The site on this target, a bacterial YybH family protein, poses a problem of mixed chemistry. An alanine-rich helix offers shallow nonpolar surface, while the neighbouring loops and strands present charges and backbone groups that need polar partners. A nanobody has to accommodate both. All structures and effects on binding described here come from computational prediction, not from measurement.

Target sequence: MTEVFQRGDVDAVLSHYTEDAAVAFEPGKPVSGAAALRAGFEAFAAVTPVFHYDRGHDVMISGDVAVHIAPWTMTGTAPGGTAITEQGLSVATLRRQPDTTWKIAVDNPYGDHLLTAME

Starting nanobody: QVQLQESGGGLVQAGGSLRLSCAASGRTFSLKAVAWFRQTPGKEREFVAAIRLDIPMTLYADSVKGRLTISRGNAKNTVSLQMNVLKPDDTAVYYCAAADTVNINALGYWGQGTQVTVSS

This is the structural model for those sequences.
Amino acid sequence: MTEVFQRGDVDAVLSHYTEDAAVAFEPGKPVSGAAALRAGFEAFAAVTPVFHYDRGHDVMISGDVAVHIAPWTMTGTAPGGTAITEQGLSVATLRRQPDTTWKIAVDNPYGDHLLTAME
Amino acid sequence: QVQLQESGGGLVQAGGSLRLSCAASGRTFSLKAVAWFRQTPGKEREFVAAIRLDIPMTLYADSVKGRLTISRGNAKNTVSLQMNVLKPDDTAVYYCAAADTVNINALGYWGQGTQVTVSS
């Protein structure tokens, strides 16, 4: 994911997602459809993000469904050199495809947002 | 083709609040993003916040997170910047900018700016 973002290849990023995938670029507000996902990934690519997953991850698999959970941090740069940092808990649901590869069906980078919104 | 006009600036005491508004007119249907920048004399314009018009997505500079909120305004073709817990360091001319592309590095439309002054 990070390597593909750094190359700015949104088509390669989209190839990791199911056709009907939903992505929450904003906490609690998922979008779906190729145009919406492309818009979100292109906006992310514009700040040249670097993601870190220093705290590890959990992967749980049952049949054709998997859940991937990982805390993350991100650093990026807005126009004029302004620092952008973000963090969250990625909770992603993956679906096994007919060709046996795994693709992301639901991508929620803000899996802890209801806990942080209570603060 | 697109004209942007800021409003809502003024003088406020530290700890106070202001709400800036950016009104767009002209060929606004092509707009994909709106951003706020600010500038103090002798410095380059600094990114503050951006909002996408085509998907729910916002972006904030670290210096303003938790204090400033960008949102779609109540009026048609407006974007707001709610500014809370203002500090003297927030004193600047605030500019609204817009793009008809997804890339916030390619902002093609700019307003004239509105002064925000925060007294201690």

Residues are numbered sequentially along each chain, without an antibody numbering scheme. Mutations are always in the binder, and each variant is compared with the parent sequence, the best design so far.

## Variant 1

What does p.Met57Trp/p.Ala106Arg do?

Result: It outperforms the starting nanobody in silico and becomes the parent sequence. In CDR2, Met57 lies against target Phe25, Ala43 and Phe44; the bulkier tryptophan keeps Ala43 and Phe44. Position 106, in CDR3, has no lasting target contact before or after. These contacts do not explain the gain.

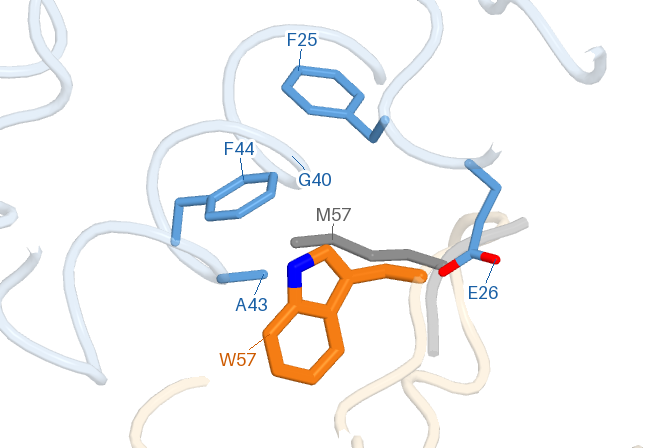
The p.Met57Trp mutation, with the old side chain gray, the new one orange, and target residues including Phe25, Ala43 and Phe44 blue. Throughout, dashed lines are the polar contacts of just the one model drawn; a bond that most other predictions lack is treated as absent in the text.

## Variant 2

How does p.Ile55Leu/p.Val102His fare?

Result: Binding is predicted to be weaker. Ile55, in CDR2, covers target Ala36, Ala39 and Gly40, whereas leucine keeps only Ala39, perhaps because it branches farther from the backbone. In CDR3, His102 merely grazes target Glu42, much as valine does.

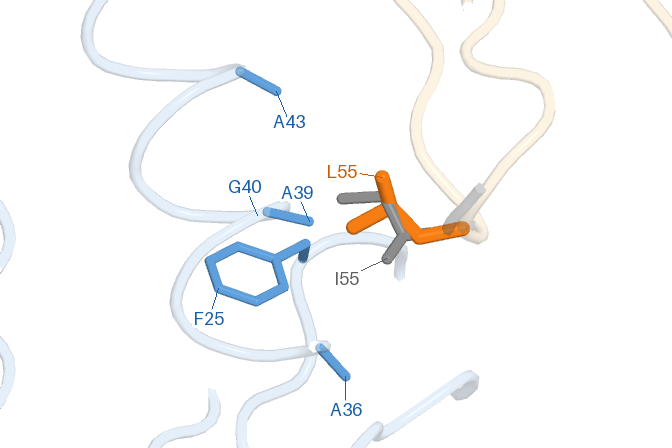
The p.Ile55Leu mutation beside target Ala36, Ala39 and Gly40.

## Variant 3

What follows from p.Pro56Gln/p.Asn105Ala?

Result: The variant underperforms heavily in silico, and its placement on the target is uncertain. In the parent sequence, CDR2's Pro56 rests on target Glu26, Lys29 and Val31, and CDR3's Asn105 hydrogen-bonds to the target Ala46 backbone. Glutamine lacks proline's rigidity and alanine has no polar side chain; either could matter.

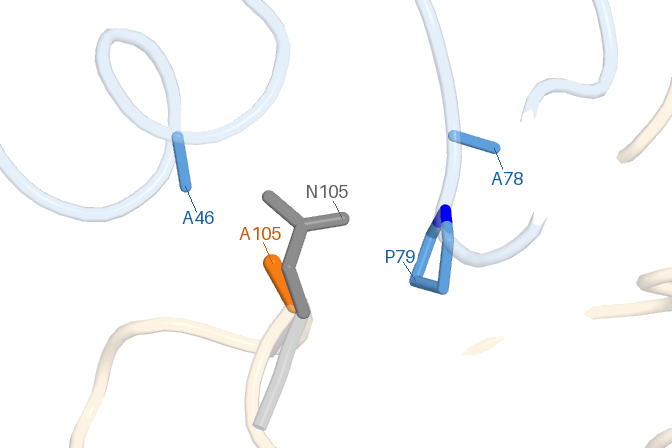
The p.Asn105Ala mutation, overlaid on the parent's pose, near target Ala46, Ala78 and Pro79.

## Variant 4

What is the effect of p.Arg52Trp/p.Asn105Trp?

Result: This variant is predicted to bind much more tightly and becomes the parent sequence. In CDR2, Trp52 meets target Ala43 as arginine does, but puts an uncharged ring on this nonpolar spot. Trp105 preserves the hydrogen bond to target Ala46 and adds packing against Ala46, Thr77, Ala78 and Pro79. This pair alone cannot show which matters more.

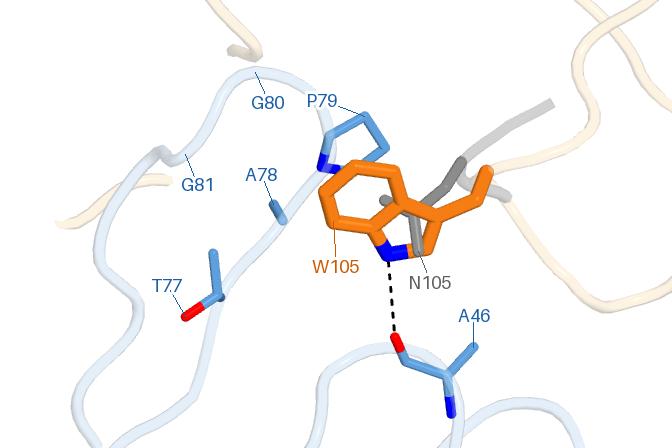
The p.Asn105Trp mutation with target Ala46, Thr77, Ala78 and Pro79.

## Variant 5

Does p.Ile55Leu/p.Thr58Gly help or hurt?

Result: It is expected to hurt badly. Leu55 retains isoleucine's contacts with target Ala39 and Gly40. Thr58, in CDR2, hydrogen-bonds to target Glu26 through both backbone and hydroxyl, while glycine keeps only the backbone bond. The missing hydroxyl and a floppier loop are plausible costs, despite a new bond from the binder's Trp57 backbone to Glu26.

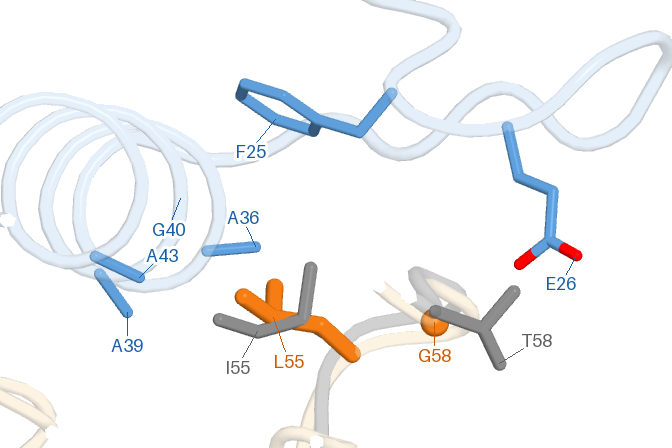
The p.Ile55Leu/p.Thr58Gly mutations near target Glu26, Ala39 and Gly40.

## Variant 6

How does p.Val102Asn/p.Trp105Phe compare?

Result: Predicted binding is essentially unchanged, and the parent sequence stays. Asn102 trades valine's contact with target Glu42 for Ala39, keeping Ala43. Phe105 still covers target Ala46, Ala78 and Pro79 but loses Thr77 and the hydrogen bond, suggesting that bond is dispensable here.

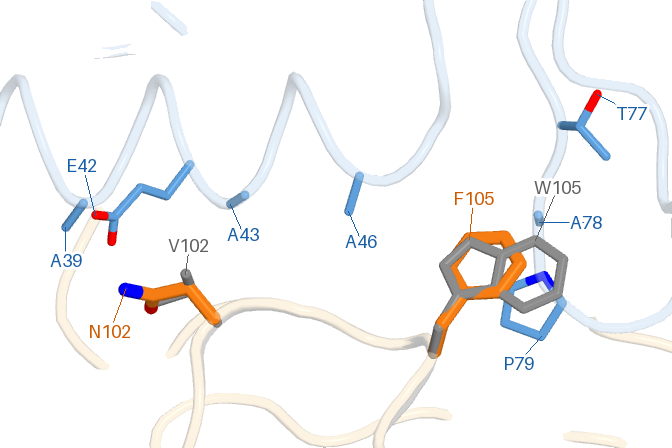
The p.Val102Asn/p.Trp105Phe mutations with target Ala39, Ala43, Ala46 and Pro79.

## Variant 7

What happens with p.Val102Phe/p.Trp105Met?

Result: It draws level in silico and is not kept. Phe102 adds target Ala39 to Glu42 and Ala43, while Met105 retains only target Ala78 and Pro79. Either the changes offset each other or both positions are tolerant.

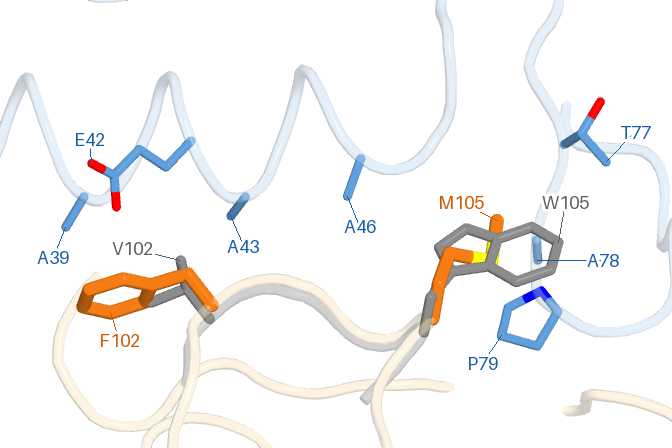
The p.Val102Phe/p.Trp105Met mutations with target Glu42, Ala43, Ala78 and Pro79.

## Variant 8

Where does p.Trp57Asn/p.Trp105Met lead?

Result: Much weaker binding is predicted. The binder shifts, Asn57 keeps target Phe25 but leaves Ala43 and Phe44, and Met105 reaches only target Pro79. Since variant 7 tolerates Met105, the likelier problem is a short polar amide facing a hydrophobic patch.

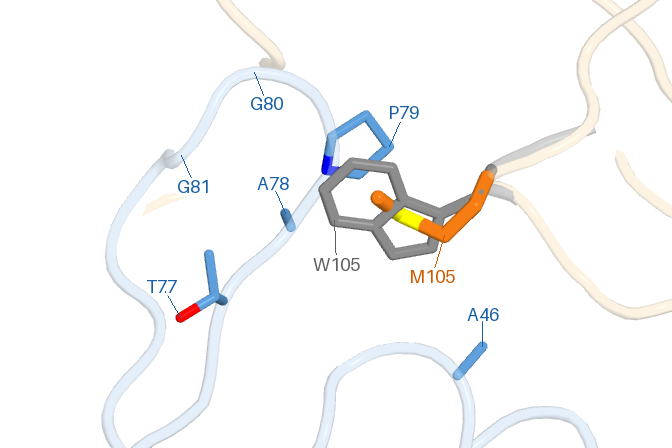
The p.Trp105Met mutation near target Ala46, Ala78 and Pro79.

## Variant 9

What comes of p.Pro56His/p.Trp57Tyr?

Result: The pair is expected to hurt considerably. Tyr57 touches the same target residues as tryptophan. His56 keeps target Lys29 but loses Val31, and the binder's Thr58 loses its backbone bond to target Glu26. Proline may be holding this loop in shape.

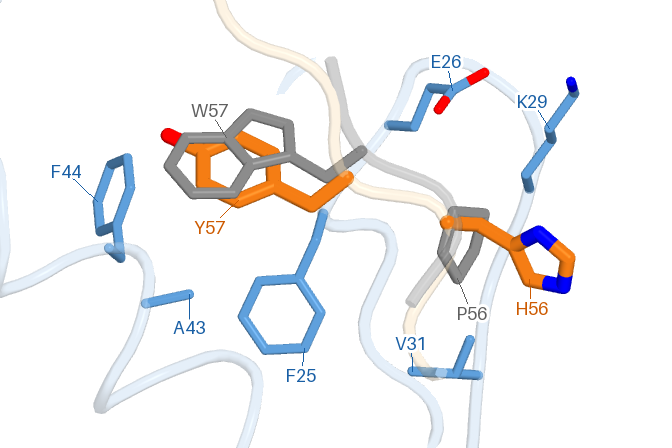
The p.Pro56His/p.Trp57Tyr mutations with target Phe25, Lys29, Val31 and Phe44.

## Variant 10

How does p.Pro56Arg/p.Trp57Phe perform?

Result: It underperforms by a wide margin in silico. Arg56 forms a salt bridge with target Glu26 but sits near the like-charged Lys29, and the binder's Thr58 loses its hydrogen bonds to Glu26. Phe57 keeps target Phe44 while giving up Phe25 and Ala43.

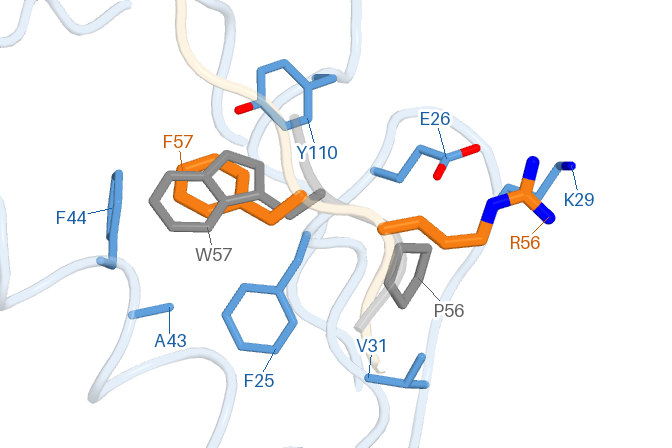
The p.Pro56Arg/p.Trp57Phe mutations around target Phe25, Glu26, Lys29 and Phe44.

## Variant 11

And p.Pro56Arg/p.Ile104Leu?

Result: This variant is predicted to bind far more weakly. Arg56 pairs with target Glu26 and hydrogen-bonds to the Lys29 backbone, but the binder's Thr58 again loses Glu26, and its Lys65 loses a salt bridge to target Glu86. In CDR3, Leu104 contacts target Pro79 as isoleucine does. A new salt bridge may not repay the bonds it displaces.

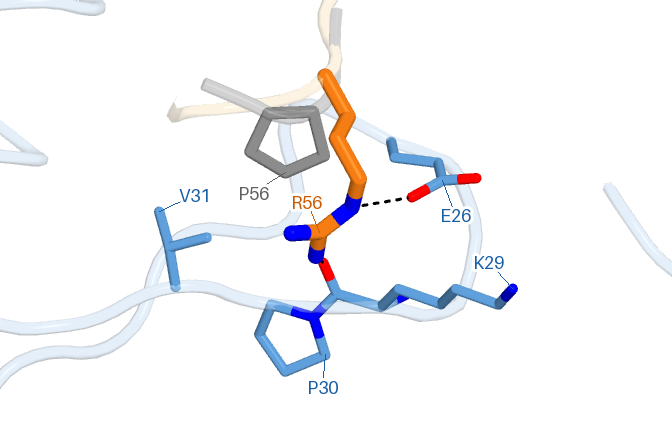
The p.Pro56Arg mutation beside target Glu26, Lys29 and Val31.

## Variant 12

What does p.Trp57Ile/p.Ile104Phe bring?

Result: A large loss of affinity is predicted. Ile57 stays on target Phe25 and Phe44 but exchanges Ala43 for Gly40. Phe104 extends beyond target Pro79 to Ala46 and Val47. Both remain hydrophobic and in contact, so shape may be the issue.

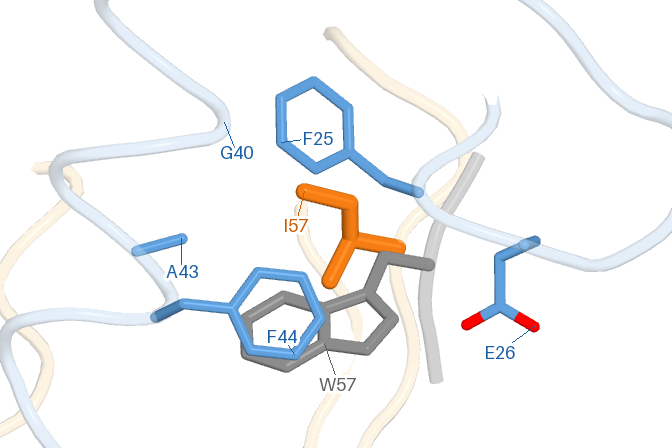
The p.Trp57Ile mutation with target Phe25, Gly40, Ala43 and Phe44.

## Variant 13

What is the outcome of p.Ile55Val/p.Ile104Leu?

Result: It underperforms sharply in silico. The shorter Val55 keeps target Gly40 and swaps Ala39 for Phe25, while Leu104 remains on target Pro79. Such modest contact changes hardly account for the drop.

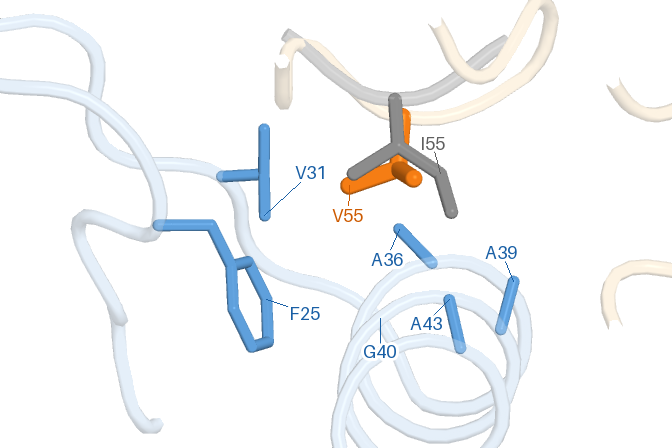
The p.Ile55Val mutation near target Phe25, Ala39 and Gly40.

## Variant 14

What effect does p.Trp52Val/p.Ile55Val have?

Result: Predicted binding is far weaker. Val52 still touches target Ala43, and Val55 adds target Phe25 to Ala39 and Gly40. However, the binder's Pro56 leaves target Lys29 and Val31, and its Ile104 leaves target Pro79. Smaller side chains may change how the loops sit.

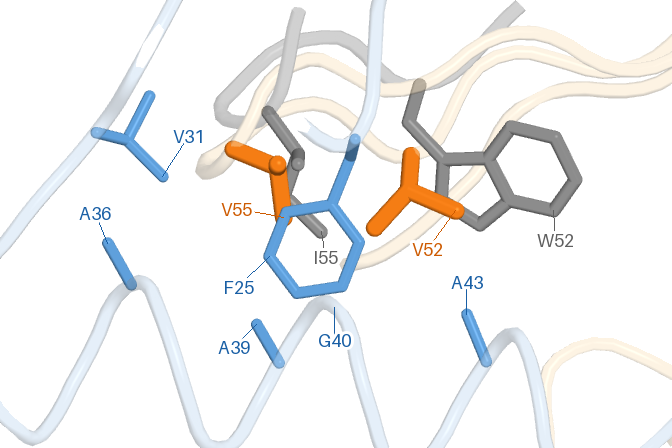
The p.Trp52Val/p.Ile55Val mutations with target Phe25, Ala39, Gly40 and Ala43.

## Variant 15

How does p.Trp52Phe/p.Trp105Asn fare?

Result: It roughly matches the parent sequence in silico and is not kept. Phe52 stays on target Ala43; Asn105 keeps the bond to target Ala46 but none of tryptophan's packing. This design differs from variant 1 only at position 52, yet rivals variant 4, pointing to the aromatic ring there as the main source of that earlier gain.

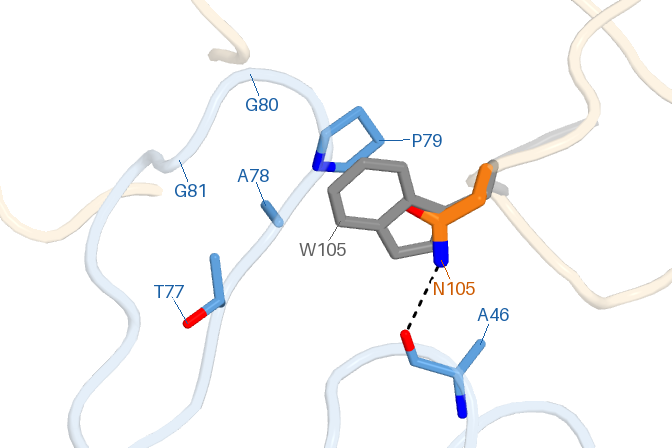
The p.Trp105Asn mutation near target Ala46, Thr77, Ala78 and Pro79.

## Variant 16

What happens with p.Trp57Met/p.Trp105Phe?

Result: Tighter binding is predicted, and this becomes the parent sequence. Met57 covers target Phe25, Ala43 and Phe44 as tryptophan does, perhaps fitting more easily through its flexibility. Phe105 gives up target Thr77 and the Ala46 hydrogen bond but adds Val47. Neither mutation is tested alone, though methionine's return hints that Arg106 contributes to variant 1's gain.

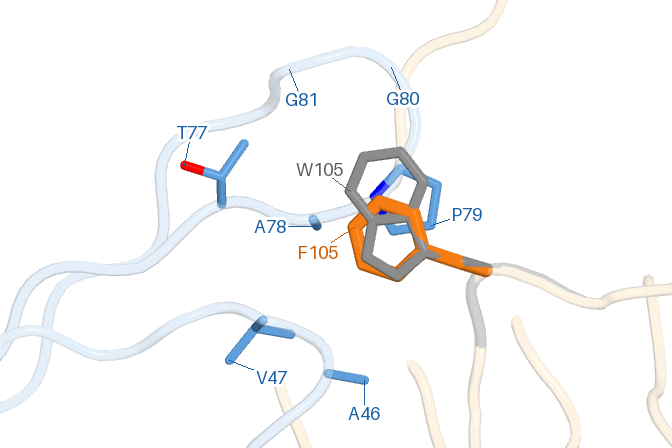
The p.Trp105Phe mutation with target Ala46, Val47, Ala78 and Pro79.

## Variant 17

Does p.Leu59Tyr/p.Phe105Leu help or hurt?

Result: It is expected to hurt substantially. In CDR2, Tyr59 reaches beyond leucine's partner, target Ile84, to Phe44 and Val47. Meanwhile the binder's framework Phe47 loses Ile84 and its backbone bond to target Thr82, possibly through crowding. Leu105 keeps only target Pro79.

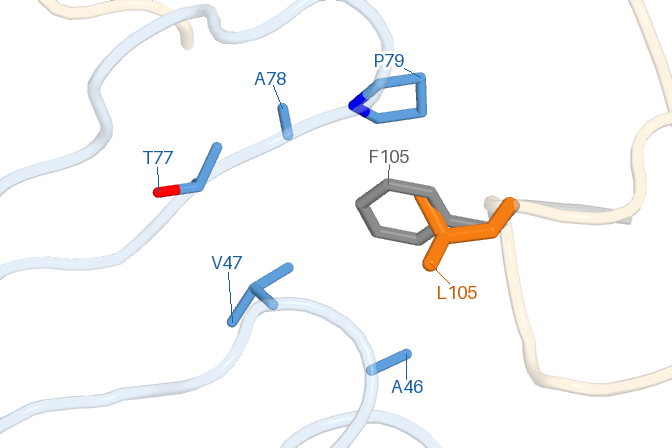
The p.Phe105Leu mutation beside target Ala46, Val47, Ala78 and Pro79.

## Variant 18

What follows from p.Asn103Arg/p.Ile104Val?

Result: The variant is predicted to bind much more weakly. Position 103, in CDR3, only brushes the target helix with either side chain. Val104 loses target Pro79, as does the binder's framework Phe37, so valine may be too short to support this packing.

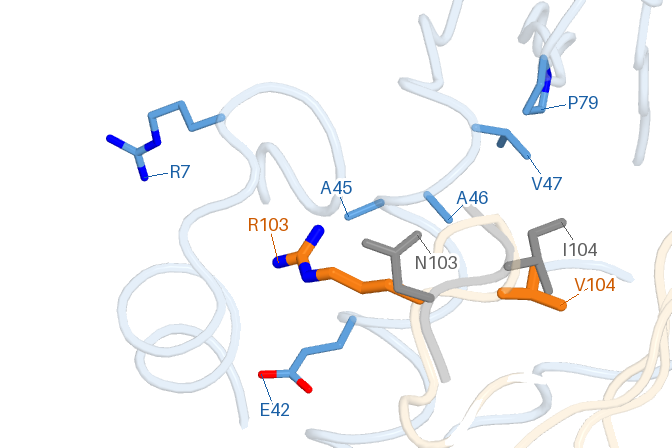
The p.Asn103Arg/p.Ile104Val mutations near target Glu42, Ala46 and Pro79.

## Variant 19

How does p.Val102Ile/p.Ile104Glu compare?

Result: It underperforms markedly in silico. Ile102 adds target Ala39 to Glu42 and Ala43, while Glu104 leaves target Pro79 and only skims Ala46. Given the apparent tolerance at position 102, replacing a hydrophobic contact with a charge is the likelier cause.

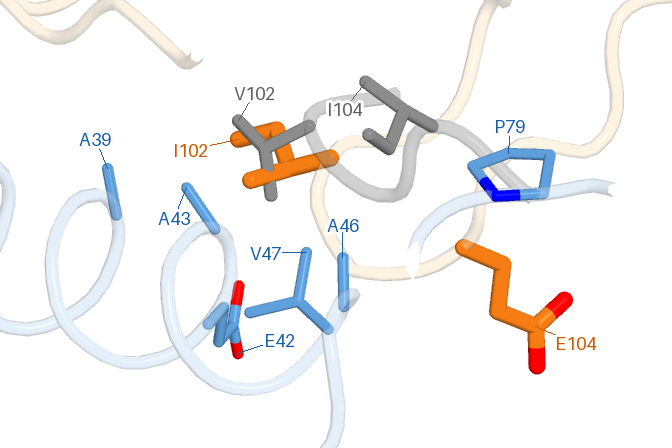
The p.Val102Ile/p.Ile104Glu mutations with target Ala39, Glu42, Ala46 and Pro79.

## What the predictions favor

Variant 16 is the best design overall. It differs from the start by p.Arg52Trp/p.Asn105Phe/p.Ala106Arg and is predicted to bind far more tightly, with a confidently modelled interface.

Final nanobody: QVQLQESGGGLVQAGGSLRLSCAASGRTFSLKAVAWFRQTPGKEREFVAAIWLDIPMTLYADSVKGRLTISRGNAKNTVSLQMNVLKPDDTAVYYCAAADTVNIFRLGYWGQGTQVTVSS

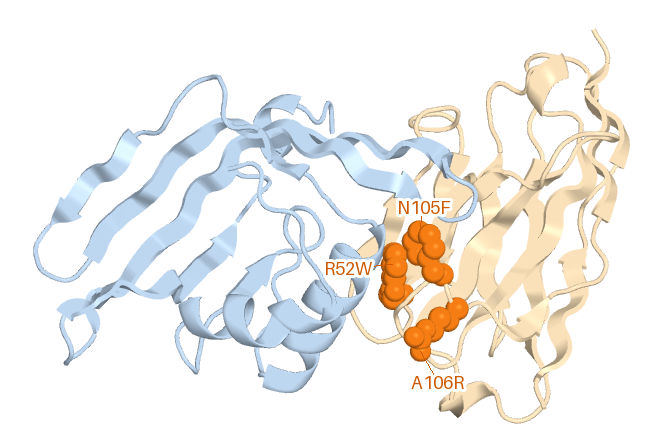
The final complex, with the target pale blue, the binder pale orange and side chains that differ from the start as orange spheres.

The predictions favor nonpolar cover for the target helix: an aromatic residue at binder position 52 over Ala43, Ile55 on Ala36 and Ala39, and Met57 against Phe25, Ala43 and Phe44. They favor keeping the binder's rigid Pro56 on target Lys29 and Val31, and its Thr58 hydrogen-bonded to target Glu26.

Around target Pro79, the preferred binder residues are Ile104 and Phe105, although positions 105 and 102 both accept varied side chains. Arg106 is retained without an evident contact role. The binder's Leu59 packs against target Ile84, and its untested framework residues Phe37, Phe47, Asp62 and Lys65 supply packing and polar bonds along the target stretch from Ala78 to Glu86.

The predictions argue against replacing binder Ile55, Pro56 or Ile104, even conservatively, and against a small polar residue at 57, glycine at 58 or tyrosine at 59. These warnings rest on paired mutations, but the pattern is consistent: extra contacts are not expected to help when they displace the existing packing and hydrogen bonds.